Ranking nanobody variants against acyl carrier protein

The target is acyl carrier protein, with the sequence: MKRSEILAEVKAMLAEFGGVDPEQVDEQTAFIADLGLDSLVLVRMTVVAEERFGVRIPDEVAWELHTVGAVVGHVEEALAERPGVADRGRR

The starting nanobody, numbered sequentially rather than by an antibody scheme, is: EVQLVESGGGLVQPGGSLTLSCAASGSTSGIGTMAWYRQAPGKKRELVAGINSGGRTLYMDSVKGRFTISRDNAKNSVYLQMNSLRAEDTAVYYCAAFVEVNGPFRPYWGQGTLVTVSS

Predicted complex (target, then binder):
Amino acid sequence: MKRSEILAEVKAMLAEFGGVDPEQVDEQTAFIADLGLDSLVLVRMTVVAEERFGVRIPDEVAWELHTVGAVVGHVEEALAERPGVADRGRR
Amino acid sequence: EVQLVESGGGLVQPGGSLTLSCAASGSTSGIGTMAWYRQAPGKKRELVAGINSGGRTLYMDSVKGRFTISRDNAKNSVYLQMNSLRAEDTAVYYCAAFVEVNGPFRPYWGQGTLVTVSS
């Protein structure tokens, strides 16, 4: 899965669960500082991201990922280690 | 630092009910979301339900309609009422509190309380 496709999906999740205009989101966007998301939304998005990307986001890592780009980078790296599971959440 | 203490776990028959409690102590002023997770033998820990400081709730589909999360902000406590229990609900249940530290939320975890649903 290309980095640009991962970014597009993260933007879609932000729009769906965070009420965020995806056109205002880039990789430097901070979930809390820029978007004002509460922790419940972030908890939900962690679960959804693991399902849609077919990757693991360990608890101790998830809360270190403060920006959109940090999440995209983690997902990109995790997919490189686990080929063939990237589309699980699209079914 | 936040400390979480769970209670209320035990053995219950299918169809039965159980209430879990979790109290937070220490530096509790920054707690946003409190949540319940569970881990069944041989499985990864999974979210069950969450509740933010304003009372908004989130339930996983597997428990929706059977479990109710609630919160007492004055006591820094969260509760999970579990009804219509099934064998698949057997797990160690963990309380979590998500505390804001200079922007991001930092998770704190309890030690866990065992729920066994068995006839």

All structures and effects described here are predictions from a model, and none has been checked by experiment.

What does Phe98Leu, in the binder's CDR3 loop, do to the starting design? It scores far below the start, which remains the incumbent, the best design so far. Phe98 lies against Val43 and Trp63 of the target, whereas the leucine design cannot be placed on the target with confidence. Leucine is also hydrophobic, so the loss suggests that the size or flat face of the ring matters.

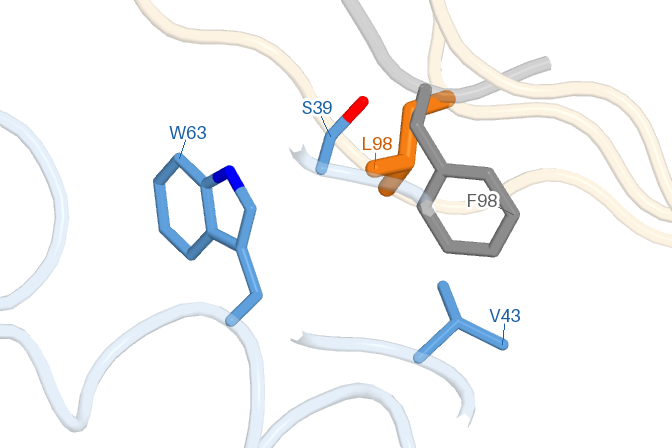
Phe98Leu is shown with target Ser39, Val43 and Trp63, with the old side chain in gray, the new one in orange and the target's residues in blue. Dashes in these pictures mark polar contacts in a single prediction; the description keeps to bonds found in a majority of the models.

How does the binder fare with Gly32Asn in CDR1 and Asn52Met in CDR2? Predicted affinity is much lower, and neither change is kept. In the incumbent, Gly32 only grazes target Ser39, while Asn52 hydrogen-bonds to target Asp38 and rests against Leu40. No reliable binding arrangement emerges for the new design. Methionine cannot replace the amide's hydrogen bond to Asp38, which is a plausible cost, but either change could contribute.

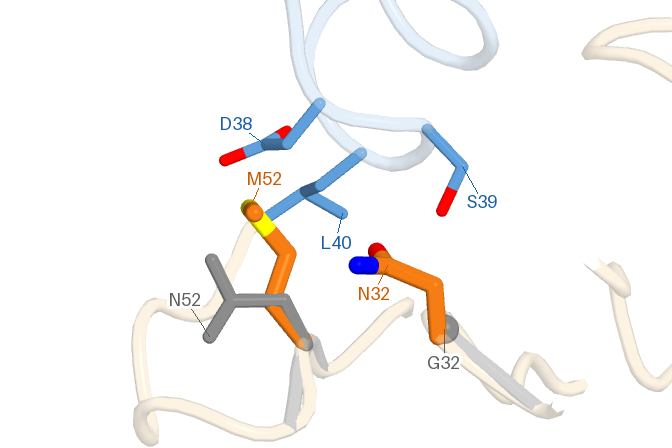
Gly32Asn and Asn52Met are laid onto the earlier design's pose, beside target Asp38, Ser39 and Leu40.

What about Gly32Met on its own? This design scores below the incumbent. Methionine makes scarcely any contact with target Ser39, just as glycine did, and the neighboring binder residue Thr33 loses its backbone hydrogen bond to that serine. Glycine may allow a loop shape that holds Thr33 in place.

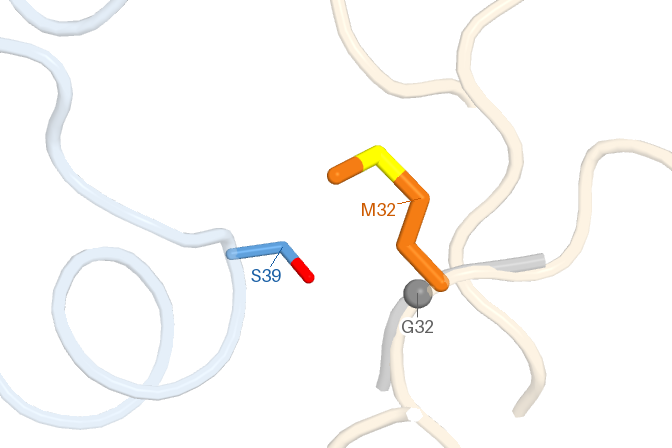
Gly32Met is shown near target Ser39.

Does Pro107Val in CDR3 make a difference? The design scores about level with the incumbent, so proline stays. Both of these small nonpolar side chains sit against target Trp63, and either seems adequate there. Binder Glu100 also picks up packing and hydrogen bonds with target Ser39, but these additions bring no clear predicted benefit.

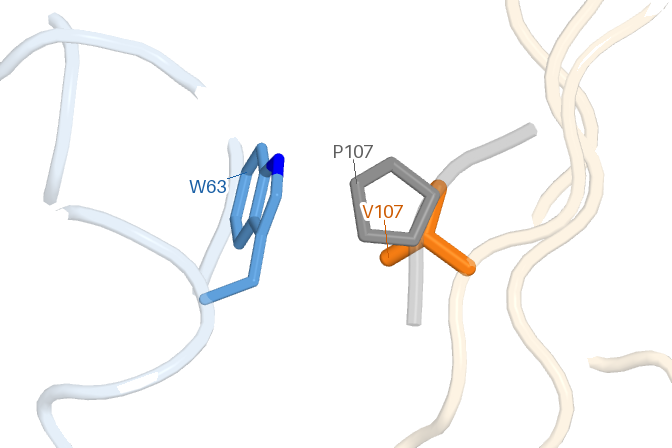
Pro107Val is shown beside target Trp63.

What is the effect of Pro104Ile, in the same loop? Predicted affinity is higher, and this design becomes the incumbent. Position 104 contacts target His66 both before and after, so no new partner explains the gain. Isoleucine may offer the histidine ring a better nonpolar surface, or removing proline's backbone constraint may let the loop settle more comfortably.

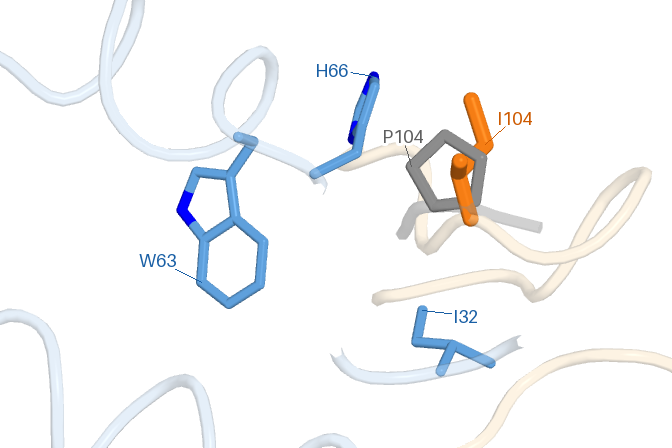
Pro104Ile is shown with target Ile32, Trp63 and His66.

With Ile104 in place, how does Glu100Tyr in CDR3 compare? Predicted affinity is essentially unchanged, and the incumbent keeps its glutamate. Glu100 hardly reaches target Ile32, while tyrosine packs against it. An aromatic ring is a more natural neighbor for isoleucine than a carboxylate is, yet that contact is not enough to lift this design.

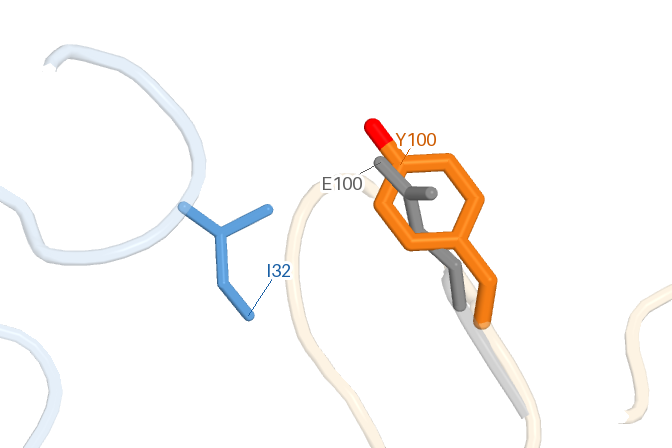
Glu100Tyr is shown next to target Ile32.

What happens when Phe98Val is paired with Glu100Ile? The pair scores far below the incumbent. Val98 still touches target Trp63 and now meets Ser39, but it lacks the phenylalanine's contact with Val43. Ile100 packs against target Ile32, which glutamate only brushed. The two effects cannot be separated, although the earlier leucine result makes the missing ring at 98 the likelier cause.

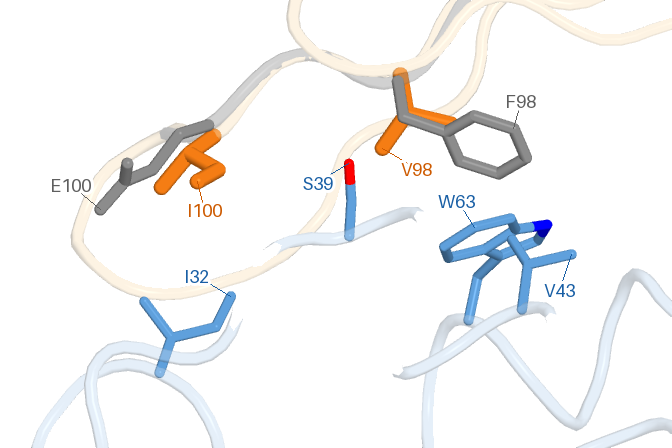
Phe98Val and Glu100Ile are shown with target Ile32, Ser39, Val43 and Trp63.

Where does Phe98Tyr rank? It scores below the incumbent, and phenylalanine stays. Tyrosine preserves the contacts with target Val43 and Trp63 and adds one with Ser39, so lost contacts do not explain the drop. Its hydroxyl may crowd the site or be shielded from water without a compensating hydrogen bond. Being aromatic does not appear to be sufficient here.

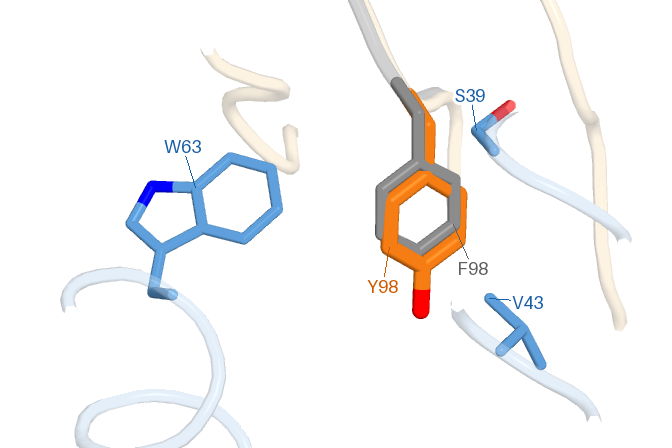
Phe98Tyr is shown among target Ser39, Val43 and Trp63.

How do Phe98Thr and Glu100Asp perform together? Predicted affinity is far lower, and both are set aside. Thr98 touches target Ser39 and hydrogen-bonds to it, but gives up the ring's contacts with Val43 and Trp63. Asp100, like glutamate, stays at the very edge of contact with target Ile32. A polar bond is probably poor compensation for uncovering a hydrophobic patch, though the aspartate may share the cost.

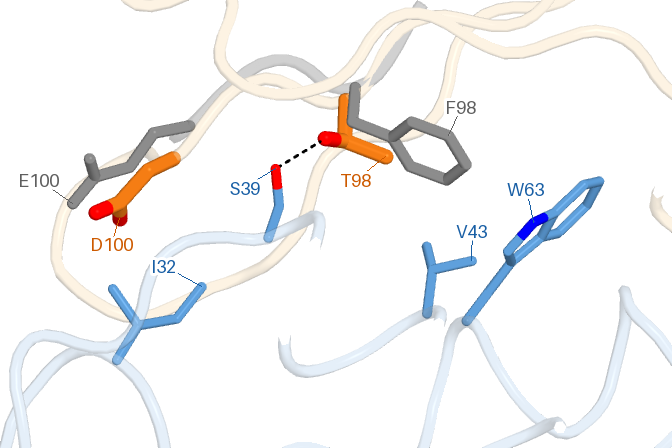
Phe98Thr and Glu100Asp appear with target Ile32, Ser39, Val43 and Trp63.

What comes of Arg56Glu, a charge reversal in the binder's CDR2? The design scores about the same as the incumbent and is not adopted. Arginine and glutamate both lie against target Leu40. That contact presumably uses the nonpolar stems of the side chains, which would explain why the sign of the charge matters little.

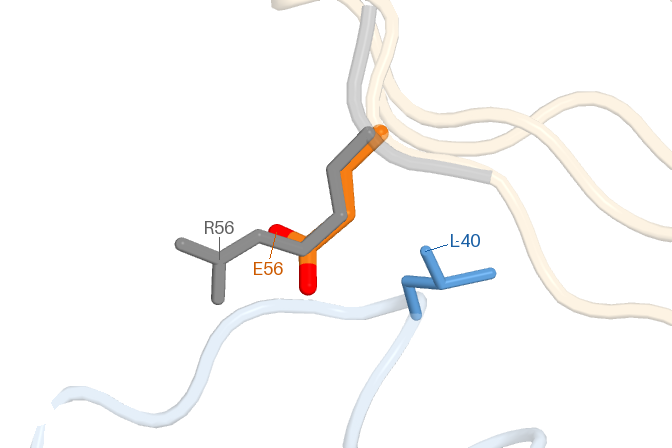
The binder's Arg56Glu is shown beside target Leu40.

And if the binder takes Arg56Glu and Glu100Tyr at once? This design scores above the incumbent and replaces it, so Glu56 and Tyr100 join Ile104. Tyr100 again packs on target Ile32, where glutamate made only a glancing contact, while Glu56 has much less contact with target Leu40 than arginine had. Neither change helped alone against the same incumbent, so the predicted gain belongs to the pair. The contacts do not show why.

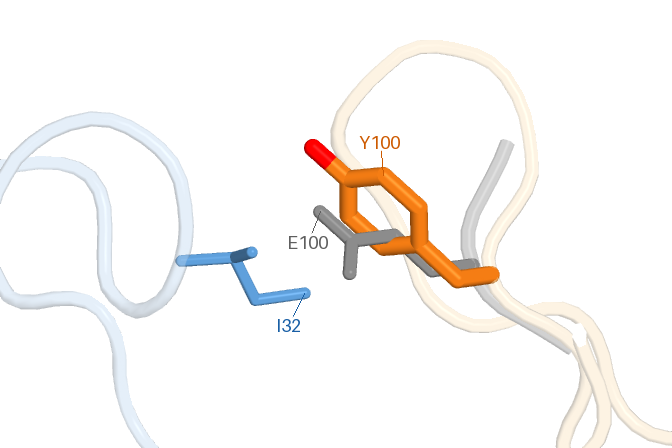
The Glu100Tyr change is shown with target Ile32.

How does the binder respond to Phe105Ile in CDR3? Predicted affinity is higher, making this the new incumbent. Phe105 contacted target Ile32, Ser39, Leu42 and Trp63, and isoleucine keeps all but Leu42. Meanwhile, binder Tyr100 comes to rest against target Ser39 and hydrogen-bonds to both its side chain and its backbone. The smaller residue at 105 may leave room for the tyrosine while still covering the hydrophobic surface.

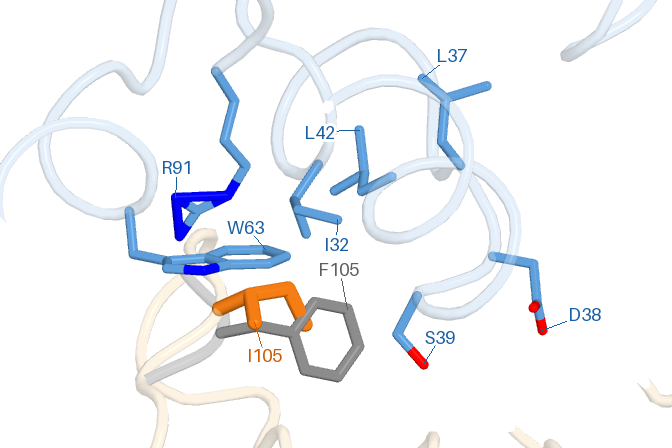
Phe105Ile is shown with target Ile32, Leu37, Asp38, Ser39, Leu42, Trp63 and Arg91.

What does Tyr100Ile do in this setting? It scores below the incumbent, so tyrosine is retained. Isoleucine maintains the contact with target Ile32, but it no longer packs on Ser39 and has no hydroxyl to bond with it. Binder Gly103 also loses its backbone hydrogen bond to target Ala33, while Ile105 gains contact with target Leu42. Nonpolar packing alone apparently supplies only part of what tyrosine offers.

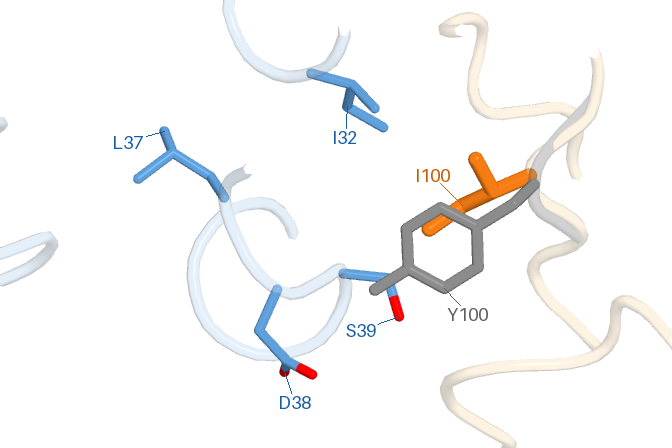
Tyr100Ile is shown with target Ile32, Leu37, Asp38 and Ser39.

Does Gly103Ala, also in CDR3, alter the prediction? Predicted affinity stays about where it was, and glycine remains. The hydrogen bond between the backbones of binder Gly103 and target Ala33 gives way to a packing contact between the two alanines. Either the exchange is roughly even or the bond contributes little.

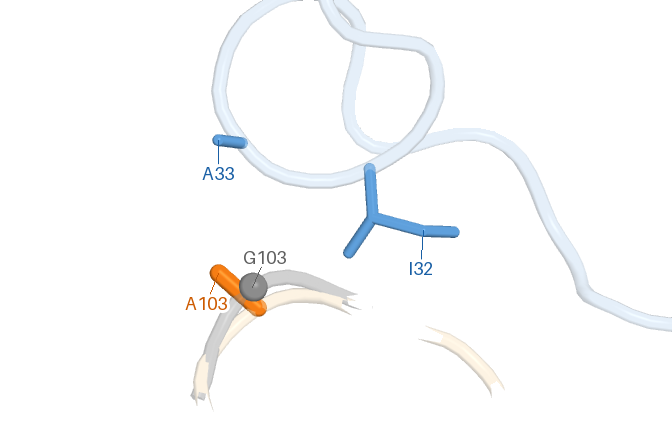
Gly103Ala is shown beside target Ile32 and Ala33.

How does Arg106Lys, further along the loop, compare? It scores on a par with the incumbent, which keeps arginine. Neither residue makes a lasting contact with the target, and both carry a positive charge, so the change probably leaves the interface much as it was.

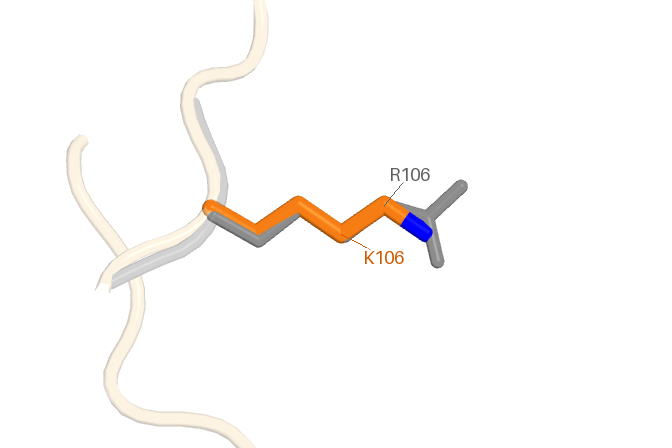
Arg106Lys is shown with no target residue near enough to draw.

What follows from combining Phe98Leu with Tyr100Glu? Predicted affinity is lower, and the incumbent stands. Leu98 touches target Ser39 and Trp63 but misses Val43, while Glu100 keeps target Ile32 and loses the tyrosine's packing and hydrogen bonds at Ser39. Elsewhere, binder Leu47 parts from target Val47, Ile105 from target Ser39, and Gly103 from its bond with target Ala33, although binder Leu58 gains contact with Val43. The fit seems to shift across the interface, and neither change can be assigned the whole loss.

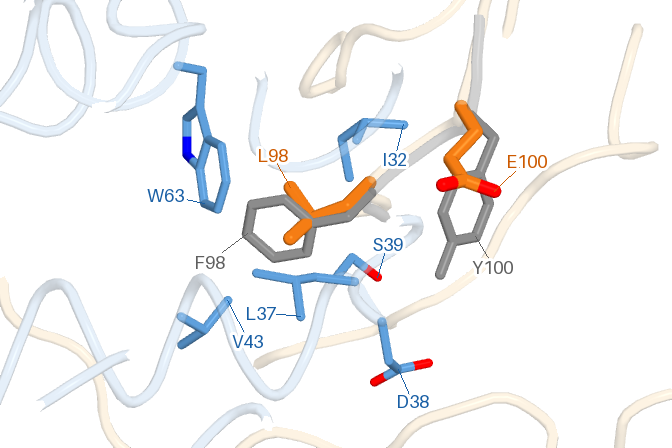
Phe98Leu and Tyr100Glu are shown with target Ile32, Leu37, Asp38, Ser39, Val43 and Trp63.

Where does Tyr100Thr leave the binder? It scores below the incumbent and is not kept. Threonine has a hydroxyl, but it makes none of the tyrosine's bonds to target Ser39 and only skims Ile32. The bond from binder Gly103 to target Ala33 also goes, and new contacts from binder Leu58 to Val43 and Ile105 to Leu42 do not make up the difference. Threonine is probably too short to put its hydroxyl where tyrosine does.

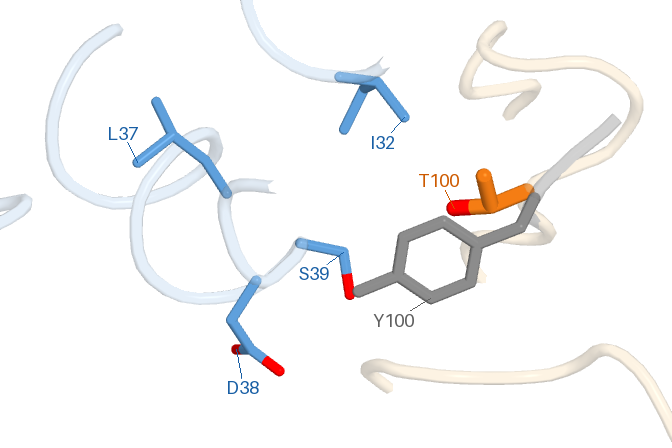
Tyr100Thr appears with target Ile32, Leu37, Asp38 and Ser39.

What is the result of Ile105Asp? Predicted affinity is much lower, so isoleucine stays. Aspartate still lies against target Ile32 and Trp63 but loses contact with Ser39. Binder Tyr100 loses its hydrogen bond to the backbone of that serine, and binder Asn52 its bond to target Asp38. Binder Lys44 is no longer close to the like charge of target Arg56, but any relief is outweighed. The likely cost is taking a carboxylate out of water and setting it between nonpolar side chains.

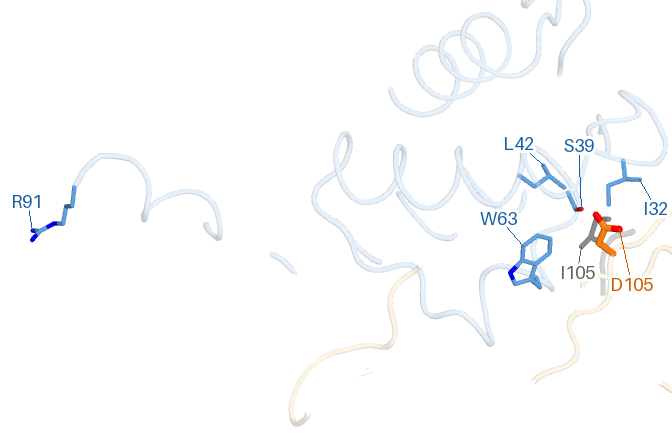
Ile105Asp is shown with target Ile32, Ser39, Leu42, Trp63 and Arg91.

Which design ranks highest overall? It is the one carrying Arg56Glu, Glu100Tyr, Pro104Ile and Phe105Ile, which scores far above the start and has a confidently predicted interface.

Its sequence is: EVQLVESGGGLVQPGGSLTLSCAASGSTSGIGTMAWYRQAPGKKRELVAGINSGGETLYMDSVKGRFTISRDNAKNSVYLQMNSLRAEDTAVYYCAAFVYVNGIIRPYWGQGTLVTVSS

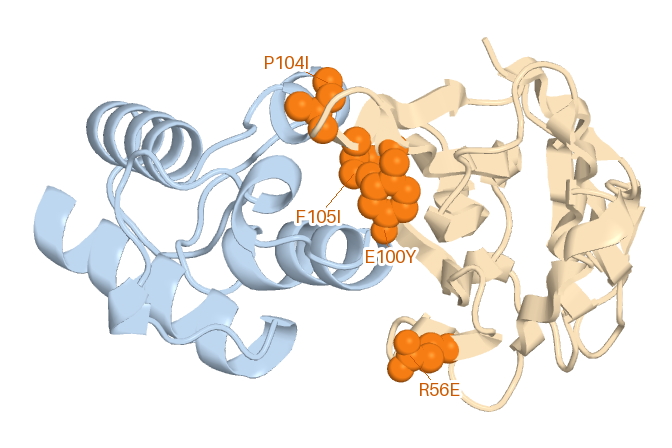
The whole final complex is shown with the target in pale blue, the binder in pale orange and the side chains that differ from the start as orange spheres.

What, then, does this target want from a binder? The predictions favor a CDR3 that covers target Ile32, Val43 and Trp63 with hydrophobic side chains of the appropriate size. At binder position 98 that means phenylalanine, since every design that replaces it scores lower, even with tyrosine. At 105, isoleucine is preferred to the bulkier phenylalanine, and at 104, beside target His66, it is preferred to proline. Position 100 favors tyrosine, which can span target Ile32 and Ser39, though its advantage appears only in designs that also carry binder Glu56.

Around this core, the top design keeps hydrogen bonds from binder Thr33 and Asn52 to the target's Asp38 to Leu40 stretch. Its framework adds packing from Leu47, Met60 and Trp109, and salt bridges from Lys44 and Arg45 to target Glu50 and Asp59, though no design varies these framework residues. Modest changes at binder positions 103, 106 and 107 make little predicted difference.

The predictions argue against aspartate at binder position 105, isoleucine or threonine in place of Tyr100, methionine in place of Gly32, the pairing of Gly32Asn with Asn52Met, and giving up Phe98.